Designing a minibinder against a DUF721 domain-containing protein

The surface covered by the binder was mostly helical, a strip of valine and isoleucine side chains bordered by charged residues and a histidine, with a short stretch of strand alongside. It belonged to a DUF721 domain-containing protein from unclassified Candidatus Peregrinibacteria. All structures and binding effects here were predicted by computation, with none measured experimentally.

Target sequence: MTKAANRYGVGKEIQAVKICHDFSQMIPVLFYDKETPEKYIKPAYFKKDMLVIEVESPAWAQEIIMRKPQIIDEMNKKAGRQIIKSLRTQLR

Starting minibinder, 89 residues: MKRRARRAASAFAELVLEVFPDDPTFQRLARAILSIVEEAPDGEPDPEADRRVIRAMRRSIRRAKRKGYHVLERTLRRFLRLFERAAAA

Structure prediction before any mutation:
């Protein structure tokens, strides 16, 4: 974490933005079997070790839920540490 | 530049540099902000420097919007508001 980010209390915001950005970039990989998954799945925010994902329909929420352990594992591998502990979905 | 405004501008630029190490446009915008912050006198109002920082912040925000980086766009807008409030205080 950078010195300036720690001093002004923005380290959590940097982490949240980076986790959400990483998730967005991984959507085509995580959902390679779906057409244009990035249209229907977007990160909403990351707070208190929980990634909240906005989905367009209950069917997409179910796709996320079914893949939850895989998503958490792949995201933490990309981050190089165990940052994400839970996922939640919300409807758009 | 007032101290809280300097802090907000520095935090904005560091966020952009950290999240997008491989995007040359974001890199140039963030480094421009840091250069202005470094040159501006500490603790004194500097409206011209403030305007230059705001312009670079707004360019960064527009790029985030164009690229569909909505979480980044929202976060950068929060830092812009913090900067504007600090500069006006």
């Amino acid at each position: 974490m950078t010195k300036a980010a720690n001093r002004y209390g923005v380290g959590k915001e940097i982490q949240a933005v980076k986790i959400c950005h990483d998730f967005s970039q991984m959507i085509p990989v995580l959902f390679y079997d779906k057409e244009t998954p990035e249209k229907y799945i977007k990160p909403a925010y990351f707070k208190k070790d929980m990634l909240v994902i906005e989905v367009e329909s209950p069917a997409w929420a179910q796709e996320i839920i079914m893949r939850k352990p895989q998503i958490i594992d792949e995201m933490n591998k990309k981050a190089g540490r165990q940052i994400i502990k839970s996922l939640r979905t919300q409807l758009r | 530049m007032k101290r809280r405004a300097r802090r907000a501008a520095s935090a904005f630029a560091e966020l952009v540099l950290e999240v997008f190490p491989d995007d040359p446009t974001f890199q140039r915008l963030a480094r421009a902000i840091l250069s202005i912050v470094e040159e501006a006198p500490d603790g004194e109002p500097d409206p011209e420097a403030d305007r230059r920082v705001i312009r670079a912040m707004r360019r960064s925000i527009r790029r985030a919007k164009r690229k569909g980086y909505h979480v980044l766009e929202r976060t950068l807008r929060r830092f812009l508001r913090l900067f504007e409030r600090a500069a006006a205080a």

From binder helix 1, Ala11, Leu15, Glu18 and Val19 lay along the target strip of Val10, Ile14 and Val17. Binder loop residues Phe20 and Tyr69 met target His21, while binder helix 4 covered target Glu13 and Val17 and reached the strand. Each step made one or more swaps in the best design so far, called the template, and was judged against it.

1. The T75H swap on the binder increased predicted affinity relative to the template. Thr75, in helix 4, had rested against target Val17. Histidine kept that contact and also reached target Glu13, lying against it and forming a hydrogen bond. The gain probably came from a ring able to cover nonpolar surface while donating a hydrogen bond to a carboxylate. His75 was carried forward.

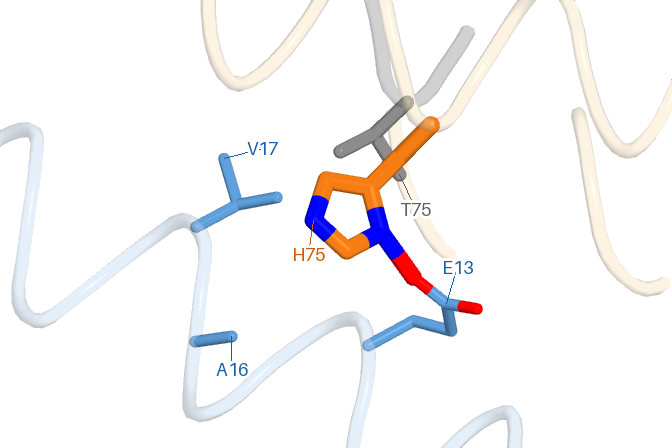
T75H beside target Glu13, Ala16 and Val17, with the old side chain in gray, the new one in orange and target residues in blue. In every panel, a dashed line is a polar contact in that particular model; the text counts only contacts that most of the models share.

2. It seemed that L15R, when placed in the template, was highly unfavorable to predicted binding. Leu15 had extended from helix 1 onto target Ile14 and Val17, whereas the arginine variant could not be placed on the target with confidence. Burying a charge against nonpolar side chains is costly, which was a likely cause. Leu15 stayed.

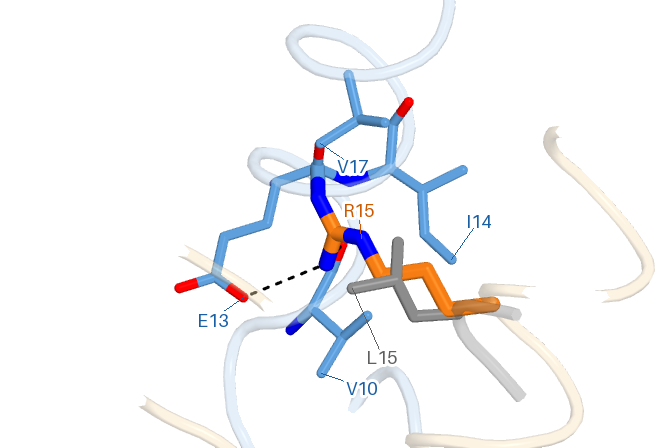
L15R near target Val10, Glu13, Ile14 and Val17.

3. A11D and V37L together disfavored modelled binding to the target. In helix 1, Asp11 touched target Val10 as alanine had, and binder Glu14 gained contact with target Ile14. Position 37, in helix 2, made no lasting target contact with either side chain. A carboxylate beside a valine was a plausible liability, but neither swap was tested alone, and both were dropped.

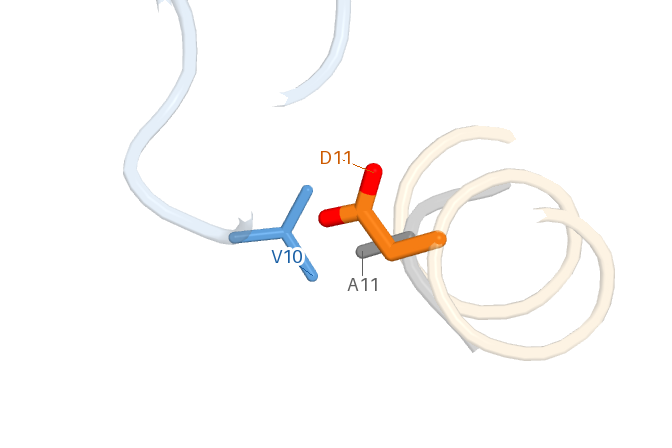
A11D next to target Val10.

4. When F20L was put into the binder, predicted affinity for the target rose sharply. This loop position leaned on target His21 both before and after, so the contacts alone did not explain the gain. Perhaps the smaller, branched leucine fitted against the histidine more easily than a rigid aromatic ring. Leu20 joined His75 in the template.

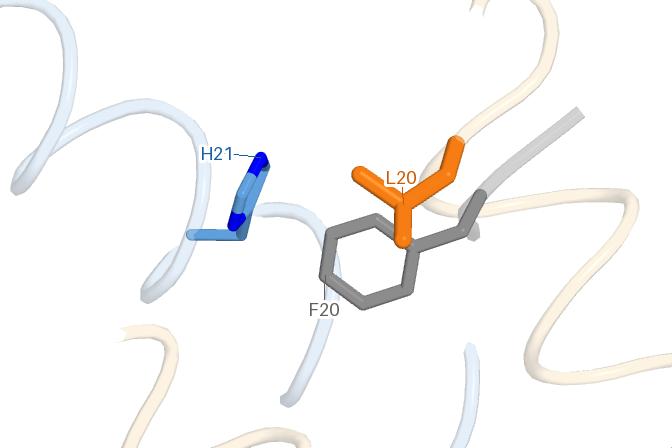
F20L beside target His21.

5. The S10F variant roughly matched the template in computed affinity. Neither serine nor phenylalanine at this helix 1 position held a steady contact with the target. The added nonpolar bulk apparently found nothing useful to cover, and Ser10 was retained.

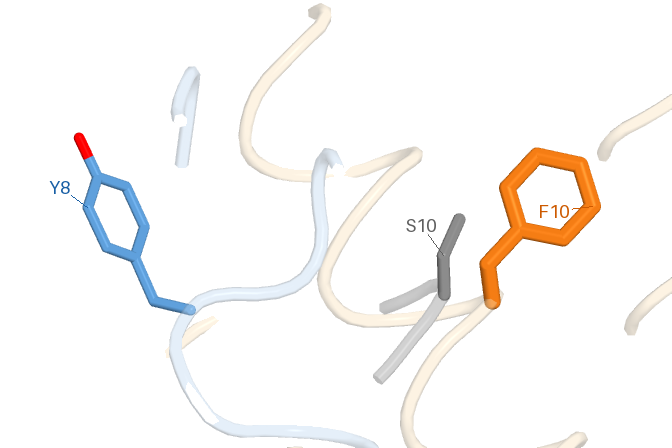
S10F with target Tyr8.

6. R7E and F79W, placed together in the template, appeared favorable to predicted binding. In binder helix 1, Glu7 gave up the contact that arginine had made with target Tyr8. In helix 4, Trp79 covered target Val10 and Glu13 as phenylalanine had, and added a hydrogen bond to Glu13. Elsewhere, binder Glu14 lost a hydrogen bond to target Thr2, and binder Arg78 lost its salt bridge to target Glu13. Tryptophan's ring NH, which phenylalanine lacks, offered a reasonable explanation, although the credit belonged to the pair. Both entered the template.

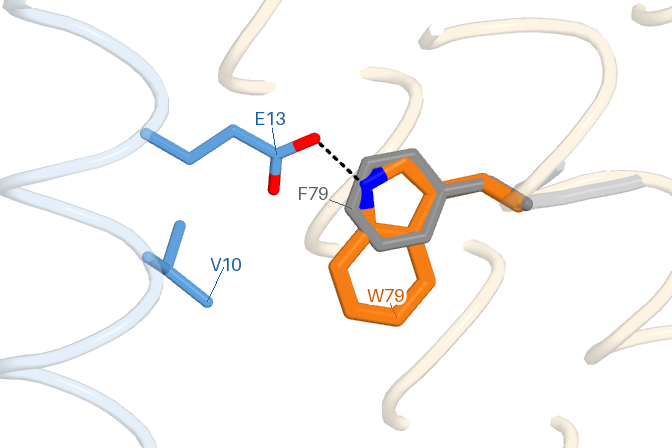
F79W against target Val10 and Glu13.

7. H75Y, within the binding face of helix 4, disfavored modelled binding. Tyrosine still lay against target Glu13 and Val17 but lacked histidine's hydrogen bond to Glu13. Binder Arg78 regained its salt bridge with that glutamate, while binder Ala11 lost touch with target Val10. The result suggested that a ring here also needed a well-placed hydrogen bond donor. His75 stayed.

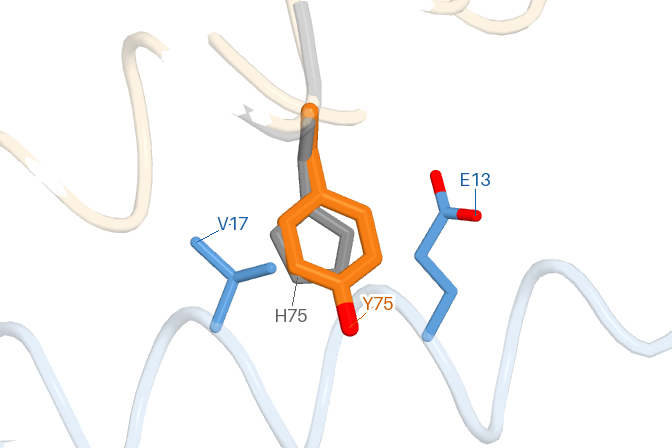
H75Y with target Glu13 and Val17.

8. When E18V was put into the binder, predicted affinity held about level. Valine met target Ile14 from helix 1 just as glutamate had, and the salt bridge from binder Arg78 to target Glu13 returned. The carbon stem of glutamate may already have supplied the modest packing this site needed. The template kept Glu18.

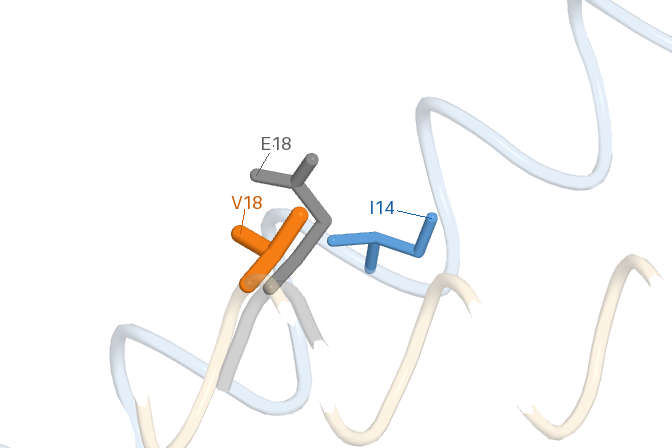
E18V beside target Ile14.

9. The L20Y swap greatly decreased computed affinity relative to the template. Tyrosine kept the loop in contact with target His21 and even formed a hydrogen bond to it, but binder Val19 lost its contact with His21, as did binder Ala11 with target Val10. Since phenylalanine had also fared much worse than leucine, aromatic bulk here probably disturbed the fit. Leu20 remained.

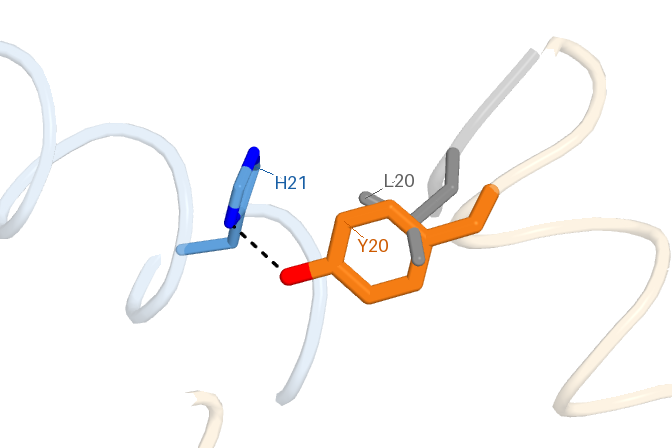
L20Y next to target His21.

10. It seemed that H75R, placed in the template, was unfavorable to predicted binding. Arginine preserved the packing of helix 4 against target Glu13 and Val17 and replaced the hydrogen bond to Glu13 with a salt bridge. However, binder Ala11 and Trp79 both lost contact with target Val10. Accommodating the long side chain may have cost more than the charge pair returned, and His75 was kept.

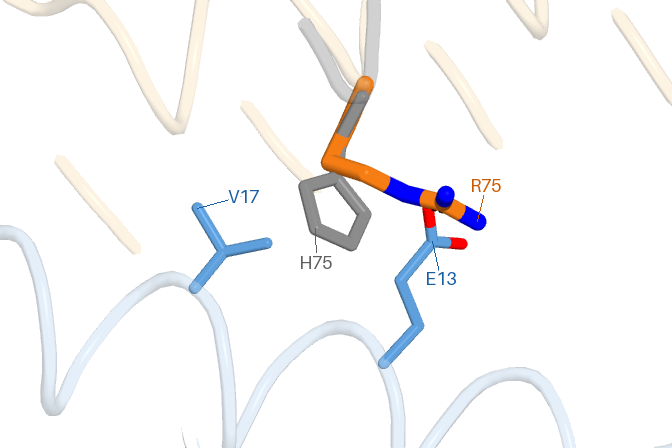
H75R with target Glu13 and Val17.

11. E14Q, in binder helix 1, had an essentially neutral influence on modelled binding. Glu14 had formed a salt bridge with target Arg7, whereas glutamine only grazed target Thr2 and Ile14. The bridge apparently contributed little, as is common where water competes for surface charges. The template was unchanged.

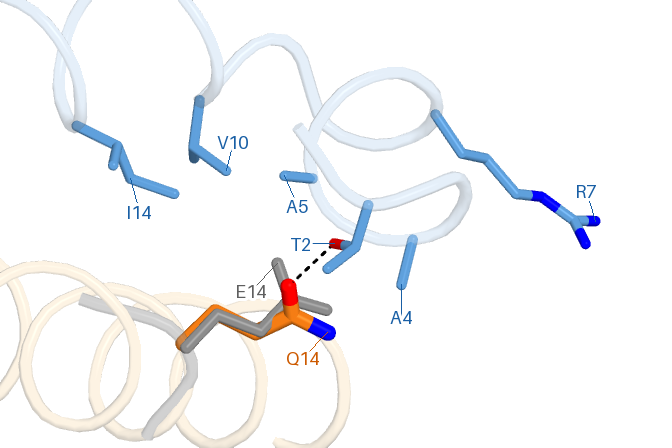
E14Q among target Thr2, Ala4, Ala5, Arg7, Val10 and Ile14.

12. When E14I was put into the binder, expected affinity stayed about the same. Isoleucine exchanged the salt bridge to target Arg7 for packing against target Ala4, Ala5 and Tyr8. Along binder helix 1, Ser10 gained contact with target Tyr8, Glu18 formed a hydrogen bond to target Thr2, and Ala11 parted from target Val10. These gains and losses may have cancelled, or each may have mattered little. The swap was not kept.

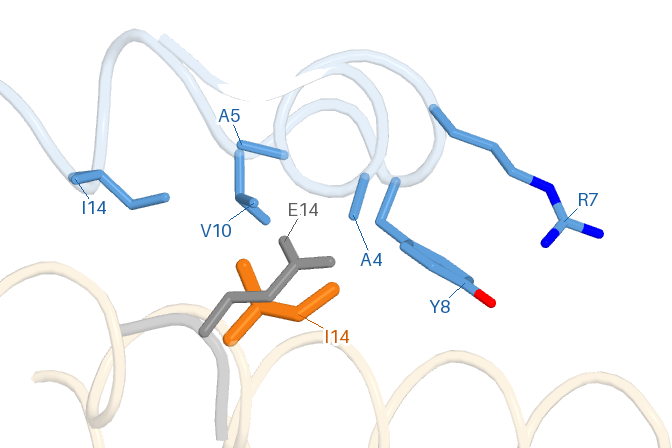
E14I among target Ala4, Ala5, Arg7, Tyr8, Val10 and Ile14.

13. The variant carrying Y69S and H75Y had far lower predicted affinity than the template. Loop residue Tyr69 had rested on target His21, and serine offered a hydrogen bond instead. Tyr75 repeated the contact changes of step 7, including loss of the hydrogen bond to target Glu13. Because H75Y alone had cost less, the extra loss pointed to Y69S, probably through removal of the ring covering target His21. Neither swap was retained.

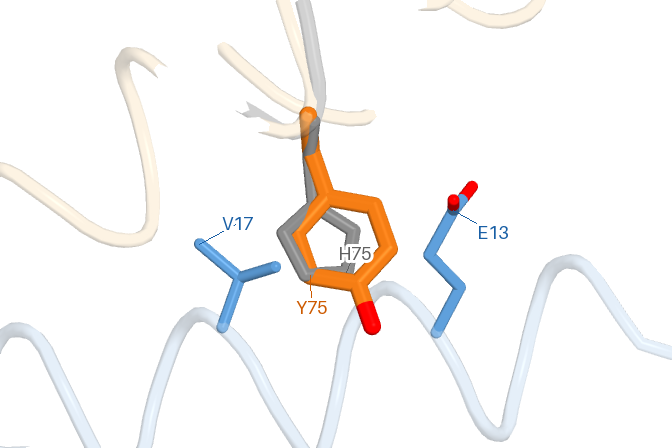
H75Y beside target Glu13 and Val17.

14. V19N and Y69L, placed together in the template, appeared strongly unfavorable to computed binding. Val19 in helix 1 had nestled among target Val17, Lys18 and His21, with binder Tyr69 also touching His21. The variant yielded no reliable bound arrangement. A polar amide in valine's place, the loss of the loop's aromatic ring, or both could have been responsible. The template stood.

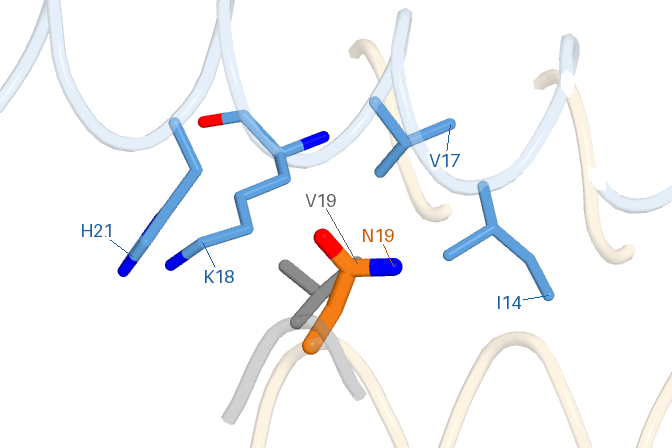
V19N near target Ile14, Val17, Lys18 and His21.

15. E7I and L15F, both in binder helix 1, heavily disfavored predicted binding. Ile7 picked up target Tyr8, and Phe15 extended beyond target Ile14 and Val17 to Val10 and Glu13. Binder Trp79 lost both its packing and its hydrogen bond with target Glu13, binder Arg78 regained its salt bridge there, and binder Ala11 left target Val10. The larger ring may have crowded Trp79, though the paired swaps left the cause uncertain. Both were discarded.

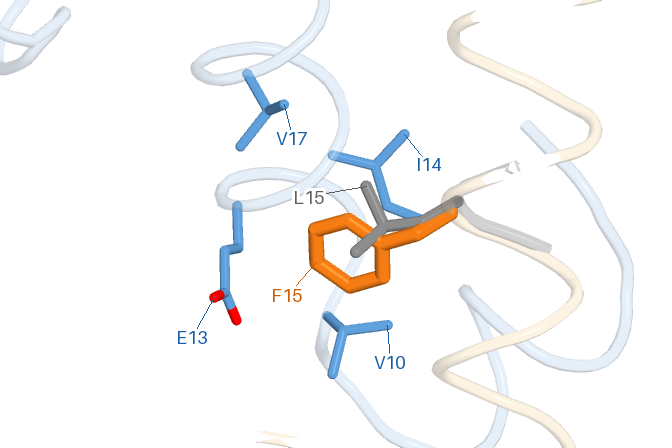
L15F with target Val10, Glu13, Ile14 and Val17.

16. When E14L was put into the binder, modelled affinity roughly held. Leucine touched target Met1 and Ala4 in place of the salt bridge to target Arg7, and binder Ala11 lost contact with target Val10. Charged, polar and nonpolar side chains had all performed alike here, suggesting a tolerant position at the rim of the interface. Glu14 stayed.

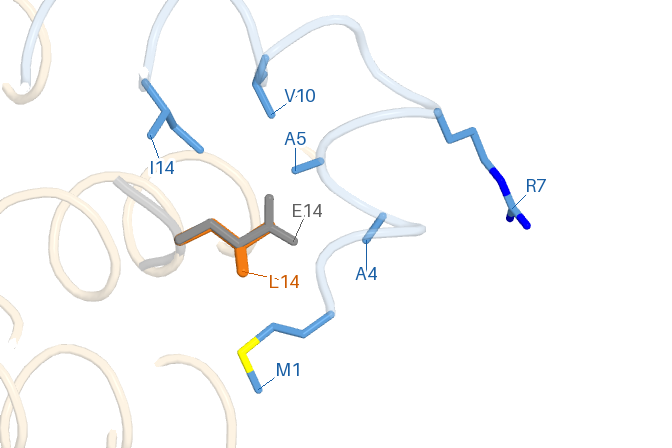
E14L among target Met1, Ala4, Ala5, Arg7, Val10 and Ile14.

17. The R6P swap sharply decreased predicted affinity relative to the template. Neither residue engaged the target steadily, and the loss of contact between binder Ala11 and target Val10 explained little, having also occurred in neutral steps. Proline lacks the backbone NH used in helical hydrogen bonding, so it probably distorted helix 1. Arg6 was kept.

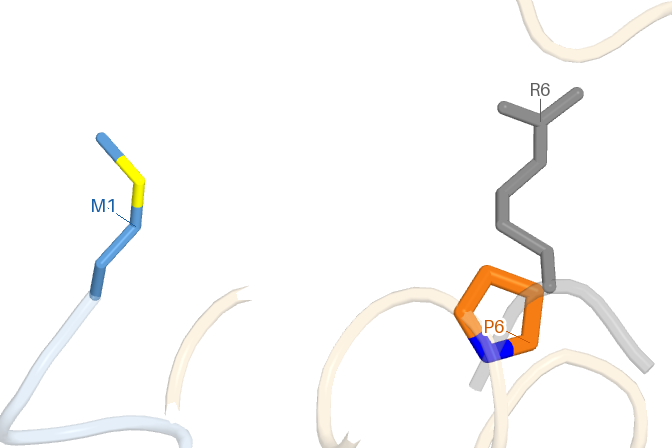
R6P with target Met1.

18. It seemed that L15W and W79Y, placed in the template, were very unfavorable to computed binding. Leu15 had covered target Ile14 and Val17, while Trp79 had covered target Val10 and bonded to Glu13. No trustworthy complex emerged for the variant. Tryptophan may have been too bulky at position 15, in line with step 15, but a cost from Tyr79 could not be excluded. Neither swap was carried forward.

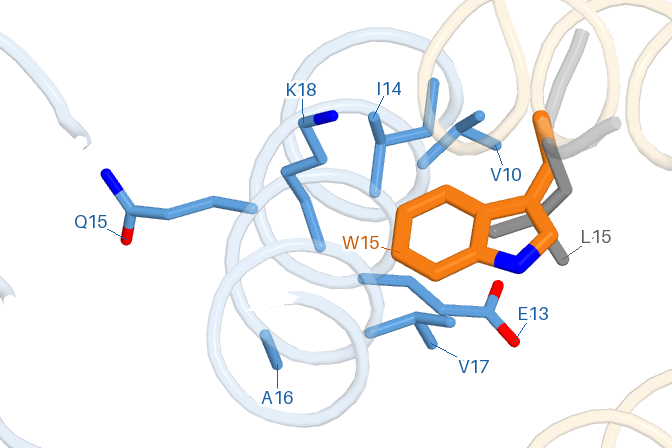
L15W, with the variant laid onto the earlier design's pose, near target Val10, Glu13, Ile14, Gln15, Ala16, Val17 and Lys18.

19. R3V, near the start of binder helix 1, had a broadly neutral influence on predicted binding. Neither side chain made a persistent target contact, and binder Ala11 again lost touch with target Val10. Position 3 appeared to lie outside the working interface, and the template kept Arg3.

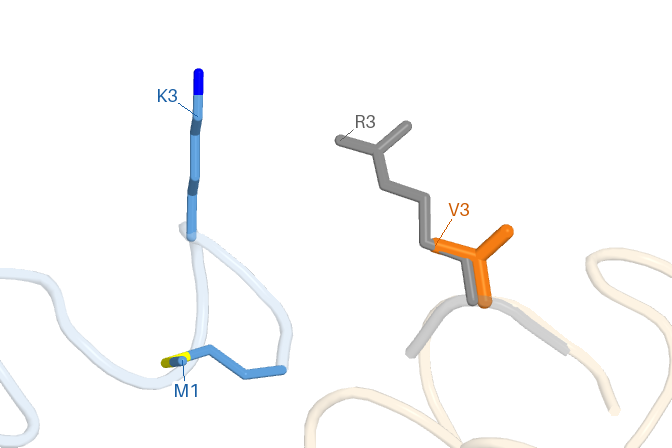
R3V with target Met1 and Lys3.

The best design overall was the template formed in step 6, carrying R7E, F20L, T75H and F79W. It was predicted to bind far better than the starting design, and its interface was modelled with confidence.

Final sequence: MKRRAREAASAFAELVLEVLPDDPTFQRLARAILSIVEEAPDGEPDPEADRRVIRAMRRSIRRAKRKGYHVLERHLRRWLRLFERAAAA

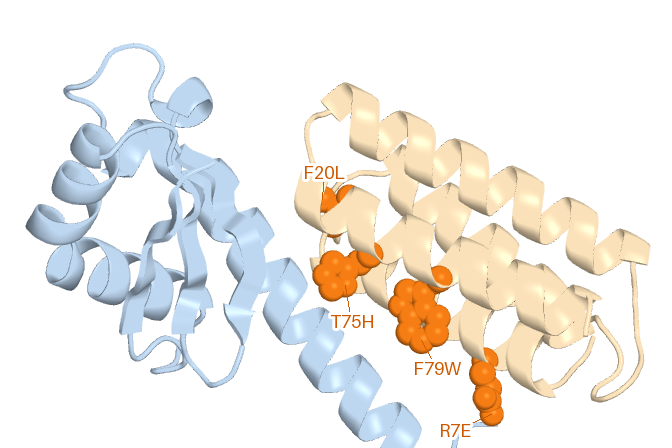
The whole final complex, with the target in pale blue, the binder in pale orange and the side chains that differ from the start as orange spheres.

Against this target, the predictions favored compact nonpolar side chains on binder helix 1: Ala11 at target Val10, Leu15 across Ile14 and Val17, and Val19 among Val17, Lys18 and His21. Around target His21, they clearly preferred leucine to an aromatic ring at binder position 20 and, less directly, supported keeping Tyr69. At target Glu13, they favored rings that both packed and donated a hydrogen bond, namely binder His75 and Trp79, although Trp79 was never tested alone. Binder Val71 and Leu72 added nonpolar packing, and Arg74 bonded to the backbone of target Ala44, but these were not varied.

Binder positions 3, 10, 14 and 18 tolerated the swaps tried without predicted benefit. The predictions argued against arginine at position 15, tyrosine or arginine at 75, and proline within helix 1. Paired swaps also cast doubt on aspartate at 11, large rings at 15 and asparagine at 19. An added hydrogen bond or salt bridge did not by itself improve predicted binding, which seemed to depend more on side chains that suited the surrounding packing.